Substitutions in an antibody Fv directed at KhpA

The target was the RNA-binding protein KhpA from Bacillota, possibly a single domain of it: MEKLLIAMVEDLVDDKSAIRVTVDEPKEDGTVVYHLHVAPDDMGRVIGKQGRIAKAIRTIMRAGAVRYNQKVMVEID

The starting Fv, its heavy (H:) and light (L:) chains each numbered sequentially, was: VH: EVQLVESGGGLVQPGGSLRLSCAASGFTDKIYIDHWVRQAPGKGLEWVAATLDSFGVTTYADSVKGRFTISADTSKNTAYLQMNSLRAEDTAVYYCARSPLEDAGHFAYWGQGTLVTVSS VL: DIQMTQSPSSLSASVGDRVTITCRASQSIDYELAWYQQKPGKAPKLLIYSASSRASGVPSRFSGSRSGTDFTLTISSLQPEDFATYYCQQDYYLFTFGQGTKVEIK

Computed backbone of the complex, before any changes:
Amino acid sequence: MEKLLIAMVEDLVDDKSAIRVTVDEPKEDGTVVYHLHVAPDDMGRVIGKQGRIAKAIRTIMRAGAVRYNQKVMVEID
Amino acid sequence: EVQLVESGGGLVQPGGSLRLSCAASGFTDKIYIDHWVRQAPGKGLEWVAATLDSFGVTTYADSVKGRFTISADTSKNTAYLQMNSLRAEDTAVYYCARSPLEDAGHFAYWGQGTLVTVSS
Amino acid sequence: DIQMTQSPSSLSASVGDRVTITCRASQSIDYELAWYQQKPGKAPKLLIYSASSRASGVPSRFSGSRSGTDFTLTISSLQPEDFATYYCQQDYYLFTFGQGTKVEIK
């Protein structure tokens, strides 16, 4: 799941080297939270107009996690 | 102008196989999701499968898991649905749909559908 | 699995009527809901995404709203071209459609 998030974001940003993903310990309900960090100048590209790109990233991550029987959340910092 | 065109539908016996194709044209997005959605005669819509092929992501409805395989060839701008072990309840019009990244989660673009009939 | 239950299954209304269709999710889905219109023999057409955002080219008489797990499609003044079947669809966990609501015009 971490690699998928990085791969999608690499296609959206100018500064690929600033991409960082950290992963929290699973919550009590089993949900895993991924924290995405990008360069400040790339934040708008990752959020998108009216947050549409951020929503799309979350939708894809949830769909991709189904085969691992995993609940996921993505926070963009 | 964007376009999706399904092909490969037809009549097949139970237990048989078919491969559906969805040819896309006019799309400029780098990241997109290809979907298959089916509709049995006189019934509602049922999502079947999705692929984000450039990232190796595939997912399936429980009703087709293990029997159907979604794939894509980005060089041909074409998505596929390989349907094996077909059953009478798989009889439906099969639509392909494409969601550019900013439209992920909903189906903004649809083909006109191809009919699959599974009958003896 | 997330079930989407639409009501009513069908309705008849006159041109100019306000029509309301409801879709209930079996669990919280945030705002991750879309509405579609389908006419006989045609592919579905996206009307509303993210519960309340109109898709491009969709008339302003179509609106969507959310109250908890209940989602509503409203047609403020029904037109002859609005007779169709309407579907809701969630994307919070995979993709699930409601069973549809057929709107017939008197």

All structures and binding effects described here are model predictions, and none was measured in an experiment.

Variant 1. The L:Y92F variant showed essentially unchanged predicted binding. L:Y92, in CDR-L3, hydrogen-bonded to target R62 through its backbone, and phenylalanine kept that bond. Removing the ring's hydroxyl group left the main chain intact, which probably explains why it mattered so little. The starting design remained the current lead.

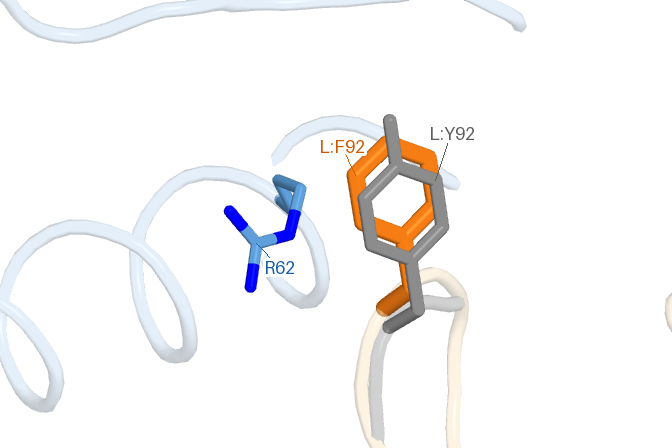
L:Y92F beside target R62, with the old side chain in gray, the new one in orange and the target in blue. Each close-up shows one of several predicted models, with close polar atoms joined by dashes; the text goes by what most predictions agree on, which may be fewer bonds.

Variant 2. For H:V57P/L:Y49M, the predicted outcome was a loss of affinity. H:V57 in CDR-H2 had rested against target L4, and the framework residue L:Y49 against target R52. The variant could not be placed reliably on the target, so its contacts were unknown. Proline restricts the backbone, and methionine lacks the flat ring that suits an arginine neighbor, so either could have been responsible. Neither was kept.

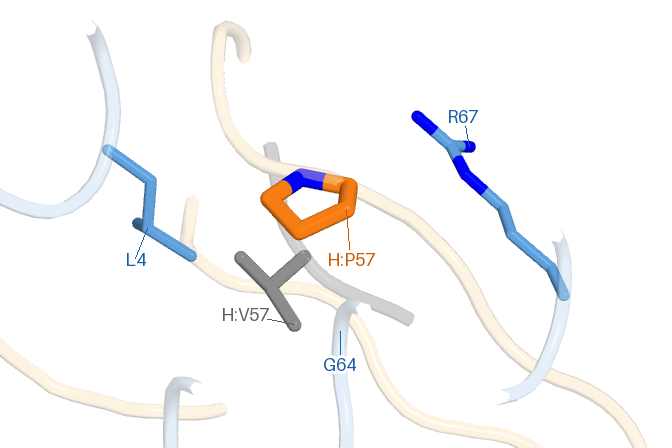
H:V57P with target L4, G64 and R67.

Variant 3. Following H:A104G, the binder was predicted to hold the target more weakly. The methyl group of H:A104, in CDR-H3, had touched target A56, and without it no dependable binding geometry emerged. Glycine removes a small nonpolar contact and also makes a loop more flexible, and both effects may have contributed. The alanine stayed.

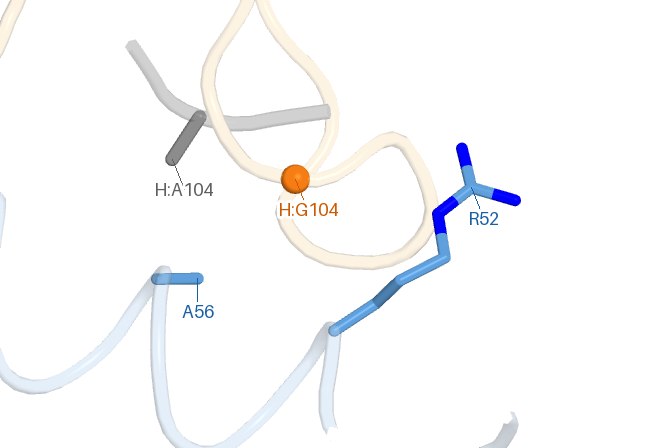
H:A104G, superimposed on the earlier design's pose, with target R52 and A56.

Variant 4. Versus the current lead, H:G105Y was predicted to bind worse. This CDR-H3 glycine had only grazed target T59, whereas tyrosine lay against target K55, A56 and T59. Elsewhere, however, H:L101 lost touch with target I53, and L:D91 lost its hydrogen bond to target T59. The ring seemed to make room for itself at the expense of existing interactions, and it was not kept.

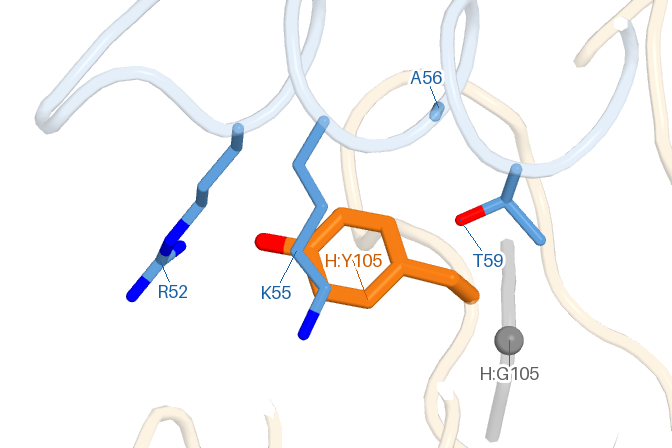
H:G105Y with target R52, K55, A56 and T59.

Variant 5. The H:F55Y variant showed better predicted binding. H:F55, in CDR-H2, had covered target L4, A7 and M8, a nonpolar stretch of helix. Tyrosine preserved that packing and added a hydrogen bond to target D11, while H:I31 in CDR-H1 gained contact with target L12. Tyrosine plausibly suited the site because its ring could stay on the hydrophobic patch while its hydroxyl reached the acid at the edge. This variant became the current lead.

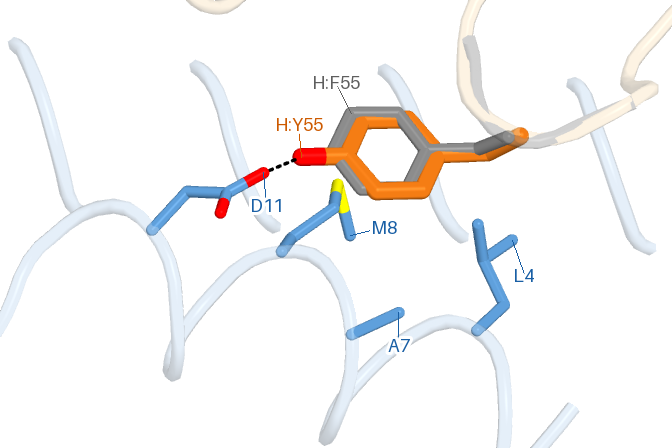
H:F55Y with target L4, A7, M8 and D11.

Variant 6. For L:Y92Q, the prediction was little or no change in affinity. Glutamine maintained the backbone hydrogen bond to target R62, and neighboring L:D91 formed one to the same arginine. Even the aromatic ring was therefore dispensable, which supported the idea that this position worked mainly through its main chain. The current lead kept its tyrosine.

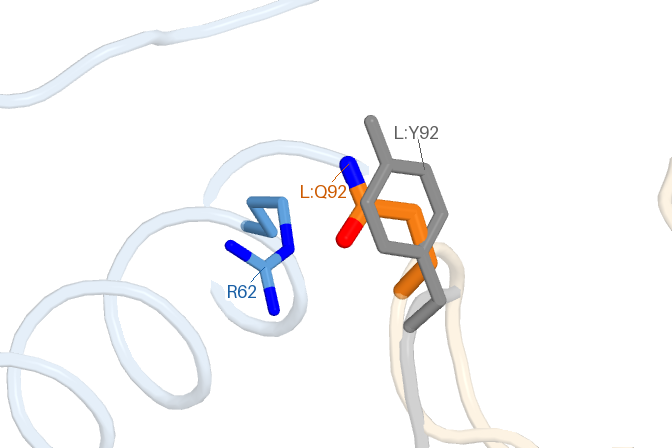
L:Y92Q beside target R62.

Variant 7. Following H:G105K, the binder was expected to bind far more weakly. The glycine had sat at the very edge of contact with target K55 and T59, and the lysine variant had no reliable modelled position on the target. A long, positive side chain near target K55 could have brought charge repulsion on top of the crowding suspected with tyrosine. The glycine was retained.

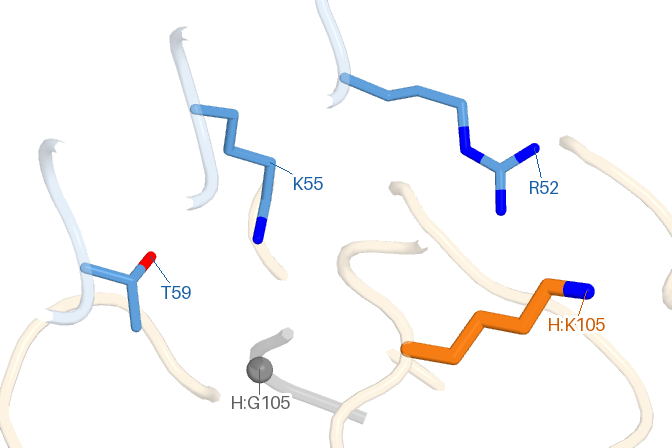
H:G105K, superimposed on the earlier design's pose, with target R52, K55 and T59.

Variant 8. Compared with the current lead, L:F95V bound worse in the prediction. The phenylalanine, in CDR-L3, had leaned on target T59, but valine made no lasting contact with the target. H:I33 also came away from target I60, and L:L94 from target V66, although H:V57 and H:T59 picked up target A63. Valine was probably too short to fill the space, letting the interface settle differently. The substitution was dropped.

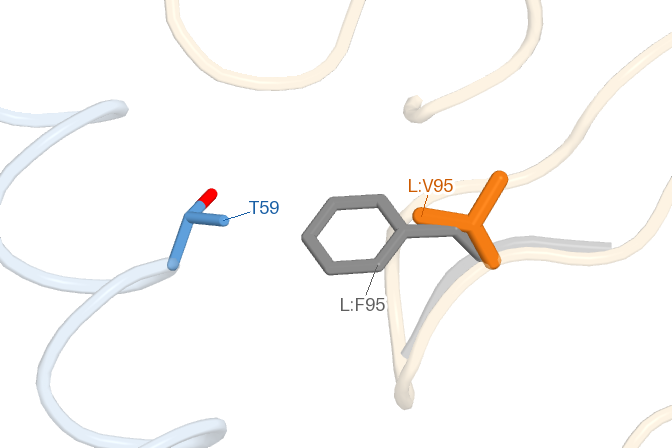
L:F95V beside target T59.

Variant 9. The H:L101P variant showed much poorer predicted binding. H:L101, in CDR-H3, had nestled among target L12, I53 and A56, and with proline there the model found no convincing complex. Proline has less reach than leucine and constrains the backbone, so it may have both emptied this hydrophobic site and bent the loop. The current lead was unchanged.

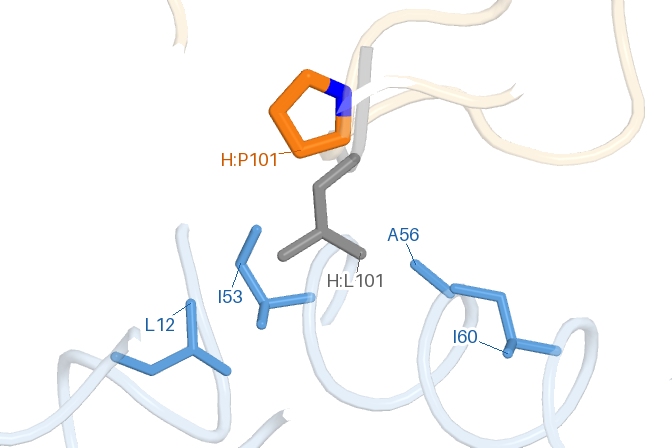
H:L101P, superimposed on the earlier design's pose, with target L12, I53, A56 and I60.

Variant 10. For L:D91P/L:Y92L, the computed outcome was a loss of affinity. L:D91 had formed a salt bridge with target K55 and a hydrogen bond with target T59, whereas proline merely brushed the threonine. L:L92 lay against target R62 but lacked the backbone hydrogen bond. L:E32 in CDR-L1 switched its salt bridge from target R62 to K55, L:S50 gained a hydrogen bond to that lysine, and H:L101 lost target L12. Disruption of the polar network was a likely cause, though the paired substitutions could not be judged separately. Both were discarded.

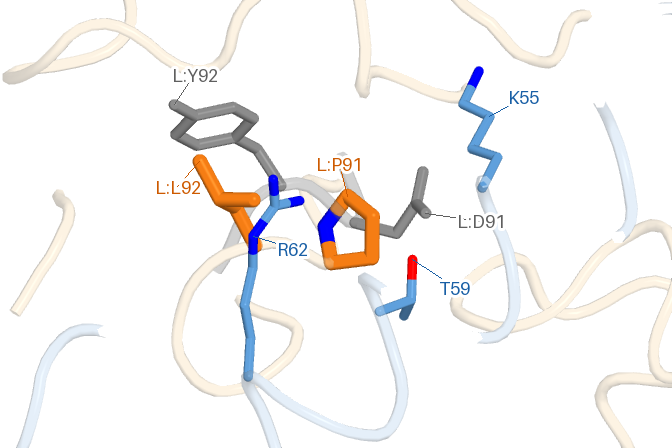
L:D91P/L:Y92L with target K55, T59 and R62.

Variant 11. Following H:V57P/L:Y92R, predicted binding was far weaker. No trustworthy pose remained to show what became of the packing of H:V57 on target L4 or the backbone bond from L:Y92 to target R62. The proline had also been present in variant 2, which made it a suspect, but it was never tested alone. An arginine near target R62 could also have been repelled. Neither was carried forward.

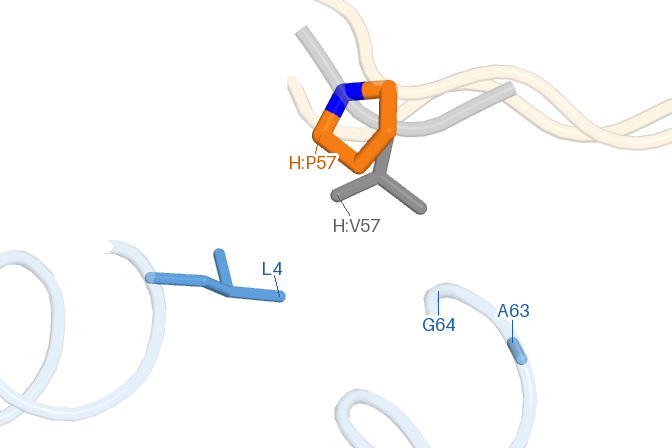
H:V57P, superimposed on the earlier design's pose, with target L4, A63 and G64.

Variant 12. Against the current lead, H:L101F was predicted to bind better. Like leucine, phenylalanine contacted target I53 and A56, but it reached target M8 and I60 in place of L12. H:Y55 gained packing against target D11, while H:I31 let go of target D11 and L12, and H:I33 of target I60. The larger ring appeared to fill the hydrophobic surface between the target's helices well enough to outweigh those CDR-H1 losses. It joined H:F55Y in the new current lead.

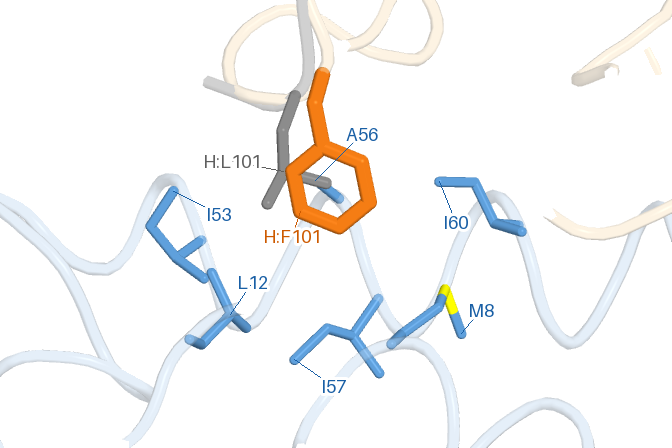
H:L101F with target M8, L12, I53, A56, I57 and I60.

Variant 13. The H:I33M/H:L52V variant showed stronger predicted binding. H:I33, in CDR-H1, no longer had a stable target contact, and methionine only just reached target A63. In CDR-H2, valine stayed on target I60 as leucine had. H:V57 gained target A63 and G64, while H:Y55 lost its packing on target D11 and H:F101 lost target M8. The smaller valine may have let CDR-H2 sit closer to the helix, but the contacts did not clearly explain the gain, and neither substitution could be credited alone. Both entered the current lead.

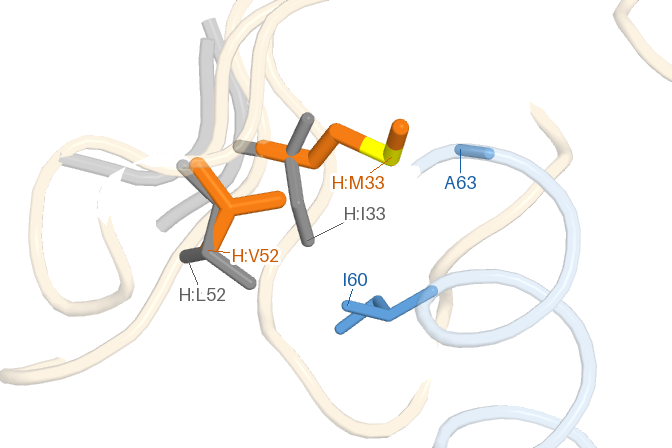
H:I33M/H:L52V with target I60 and A63.

Variant 14. For H:G105N, the model predicted a loss of affinity. Asparagine, like glycine, scarcely met target K55 and T59. Around it, H:A104 lost a backbone hydrogen bond to target K55, and L:E32 lost both its packing on that lysine and its salt bridge to target R62. L:S50 gained a hydrogen bond to target K55. Aromatic, charged and small polar replacements had now all fared worse, suggesting that this position needed glycine's size or backbone freedom. The glycine stayed.

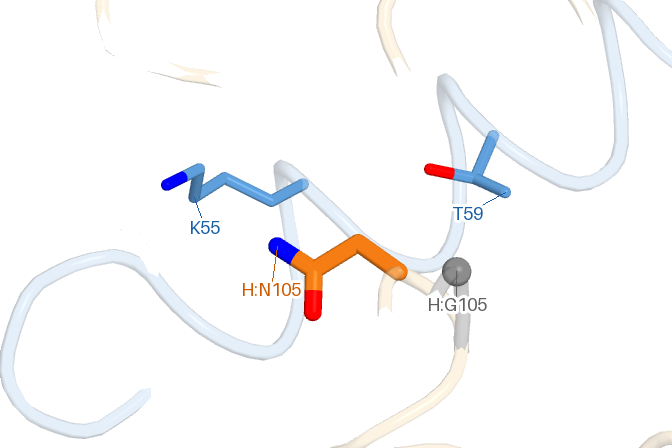
H:G105N with target K55 and T59.

Variant 15. Following L:S50D, the binder was predicted to bind about as strongly as before. The CDR-L2 serine had made only slight contact with target K55, whereas aspartate packed against it and formed a salt bridge. Meanwhile, H:A104 lost its backbone bond to that lysine, and H:V57 lost target G64. These losses may have cancelled the gain, and a lysine already paired with L:D91 may have had little to offer another acid. The substitution was not adopted.

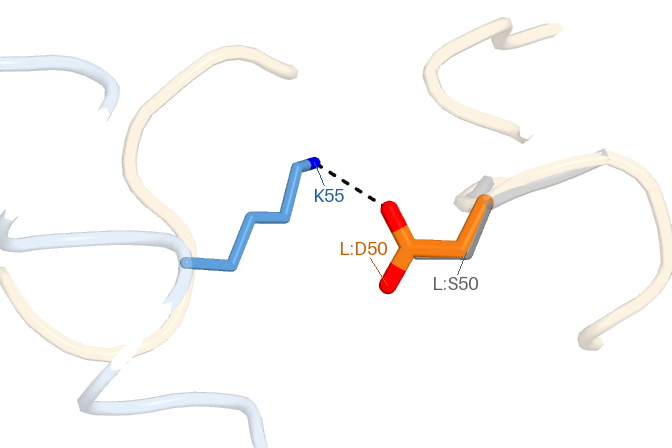
L:S50D beside target K55.

Variant 16. Versus the current lead, H:G56N bound about equally well in the model. This CDR-H2 glycine had been barely within reach of target R67, and asparagine found no persistent partner on the target. The position seemed peripheral enough to accept a side chain without benefiting from it. The current lead did not change.

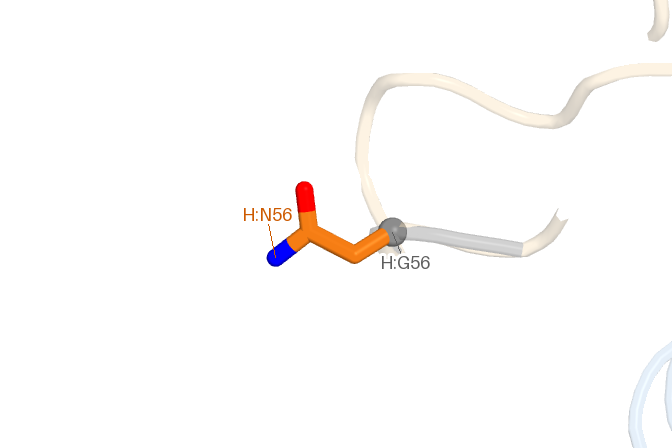
Close-up of H:G56N, with no target residue near enough to be drawn.

Variant 17. The H:A104G/L:Y92Q variant showed poorer predicted binding. H:A104 had packed against target A56 and T59 and bonded to target K55 through its backbone, but glycine held none of these. L:Q92 kept the backbone bond to target R62 and added a further hydrogen bond to it. H:E102 gained a backbone bond to target R52 and contact with target I53, L:E32 moved its salt bridge from target R62 to K55, and L:Y93 lost target V66. In earlier leads, L:Y92Q alone had been neutral and H:A104G alone unfavorable, so the glycine was the likelier cause. Neither was kept.

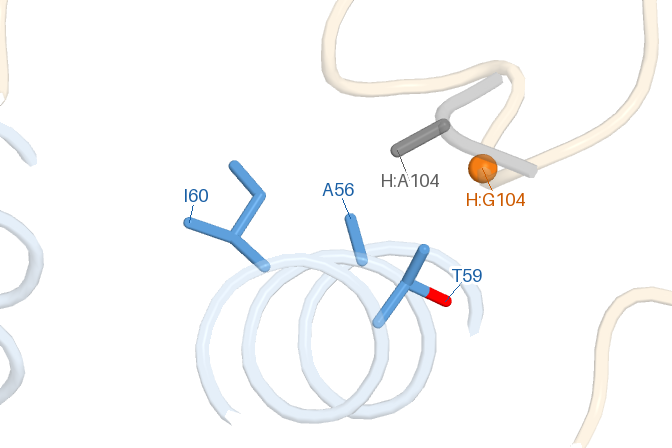
H:A104G with target A56, T59 and I60.

The best design overall was variant 13, which carried H:I33M/H:L52V/H:F55Y/H:L101F. It had a confidently modelled interface and was predicted to bind far better than the starting design.

Its sequence was: VH: EVQLVESGGGLVQPGGSLRLSCAASGFTDKIYMDHWVRQAPGKGLEWVAATVDSYGVTTYADSVKGRFTISADTSKNTAYLQMNSLRAEDTAVYYCARSPFEDAGHFAYWGQGTLVTVSS VL: DIQMTQSPSSLSASVGDRVTITCRASQSIDYELAWYQQKPGKAPKLLIYSASSRASGVPSRFSGSRSGTDFTLTISSLQPEDFATYYCQQDYYLFTFGQGTKVEIK

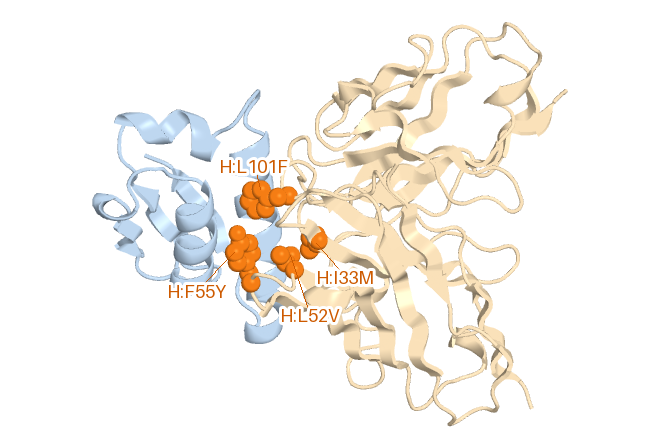
The final complex, with the target in pale blue, the binder in pale orange and the side chains that differ from the start as orange spheres.

Taken together, the predictions favored a binder that covered KhpA's hydrophobic helical face with the heavy chain. Phenylalanine suited H:101, against target L12, I53, A56 and I60. Tyrosine suited H:55, packing on target L4, A7 and M8 while hydrogen-bonding to D11. Valines at H:52 and H:57 covered target I60, L4, A63 and G64, with H:V52 favored in combination with H:M33. Near target K55, A56 and T59, the preference was for alanine at H:104, glycine at H:105 and the large ring of L:F95, while L:Y93 and L:L94 rested on target V66.

The target's basic residues were met by acids in the favored design: H:D103 paired with target R52, L:D91 with K55, and L:E32 with R62. An extra acid at L:50 brought no predicted gain, and L:92, which bonded through its backbone, accepted tyrosine, phenylalanine or glutamine. The predictions argued against enlarging H:105, shrinking H:104 or L:95, and placing proline at H:101. Prolines at H:57 and L:91 and arginine at L:92 also looked risky, although each was tested only alongside another substitution.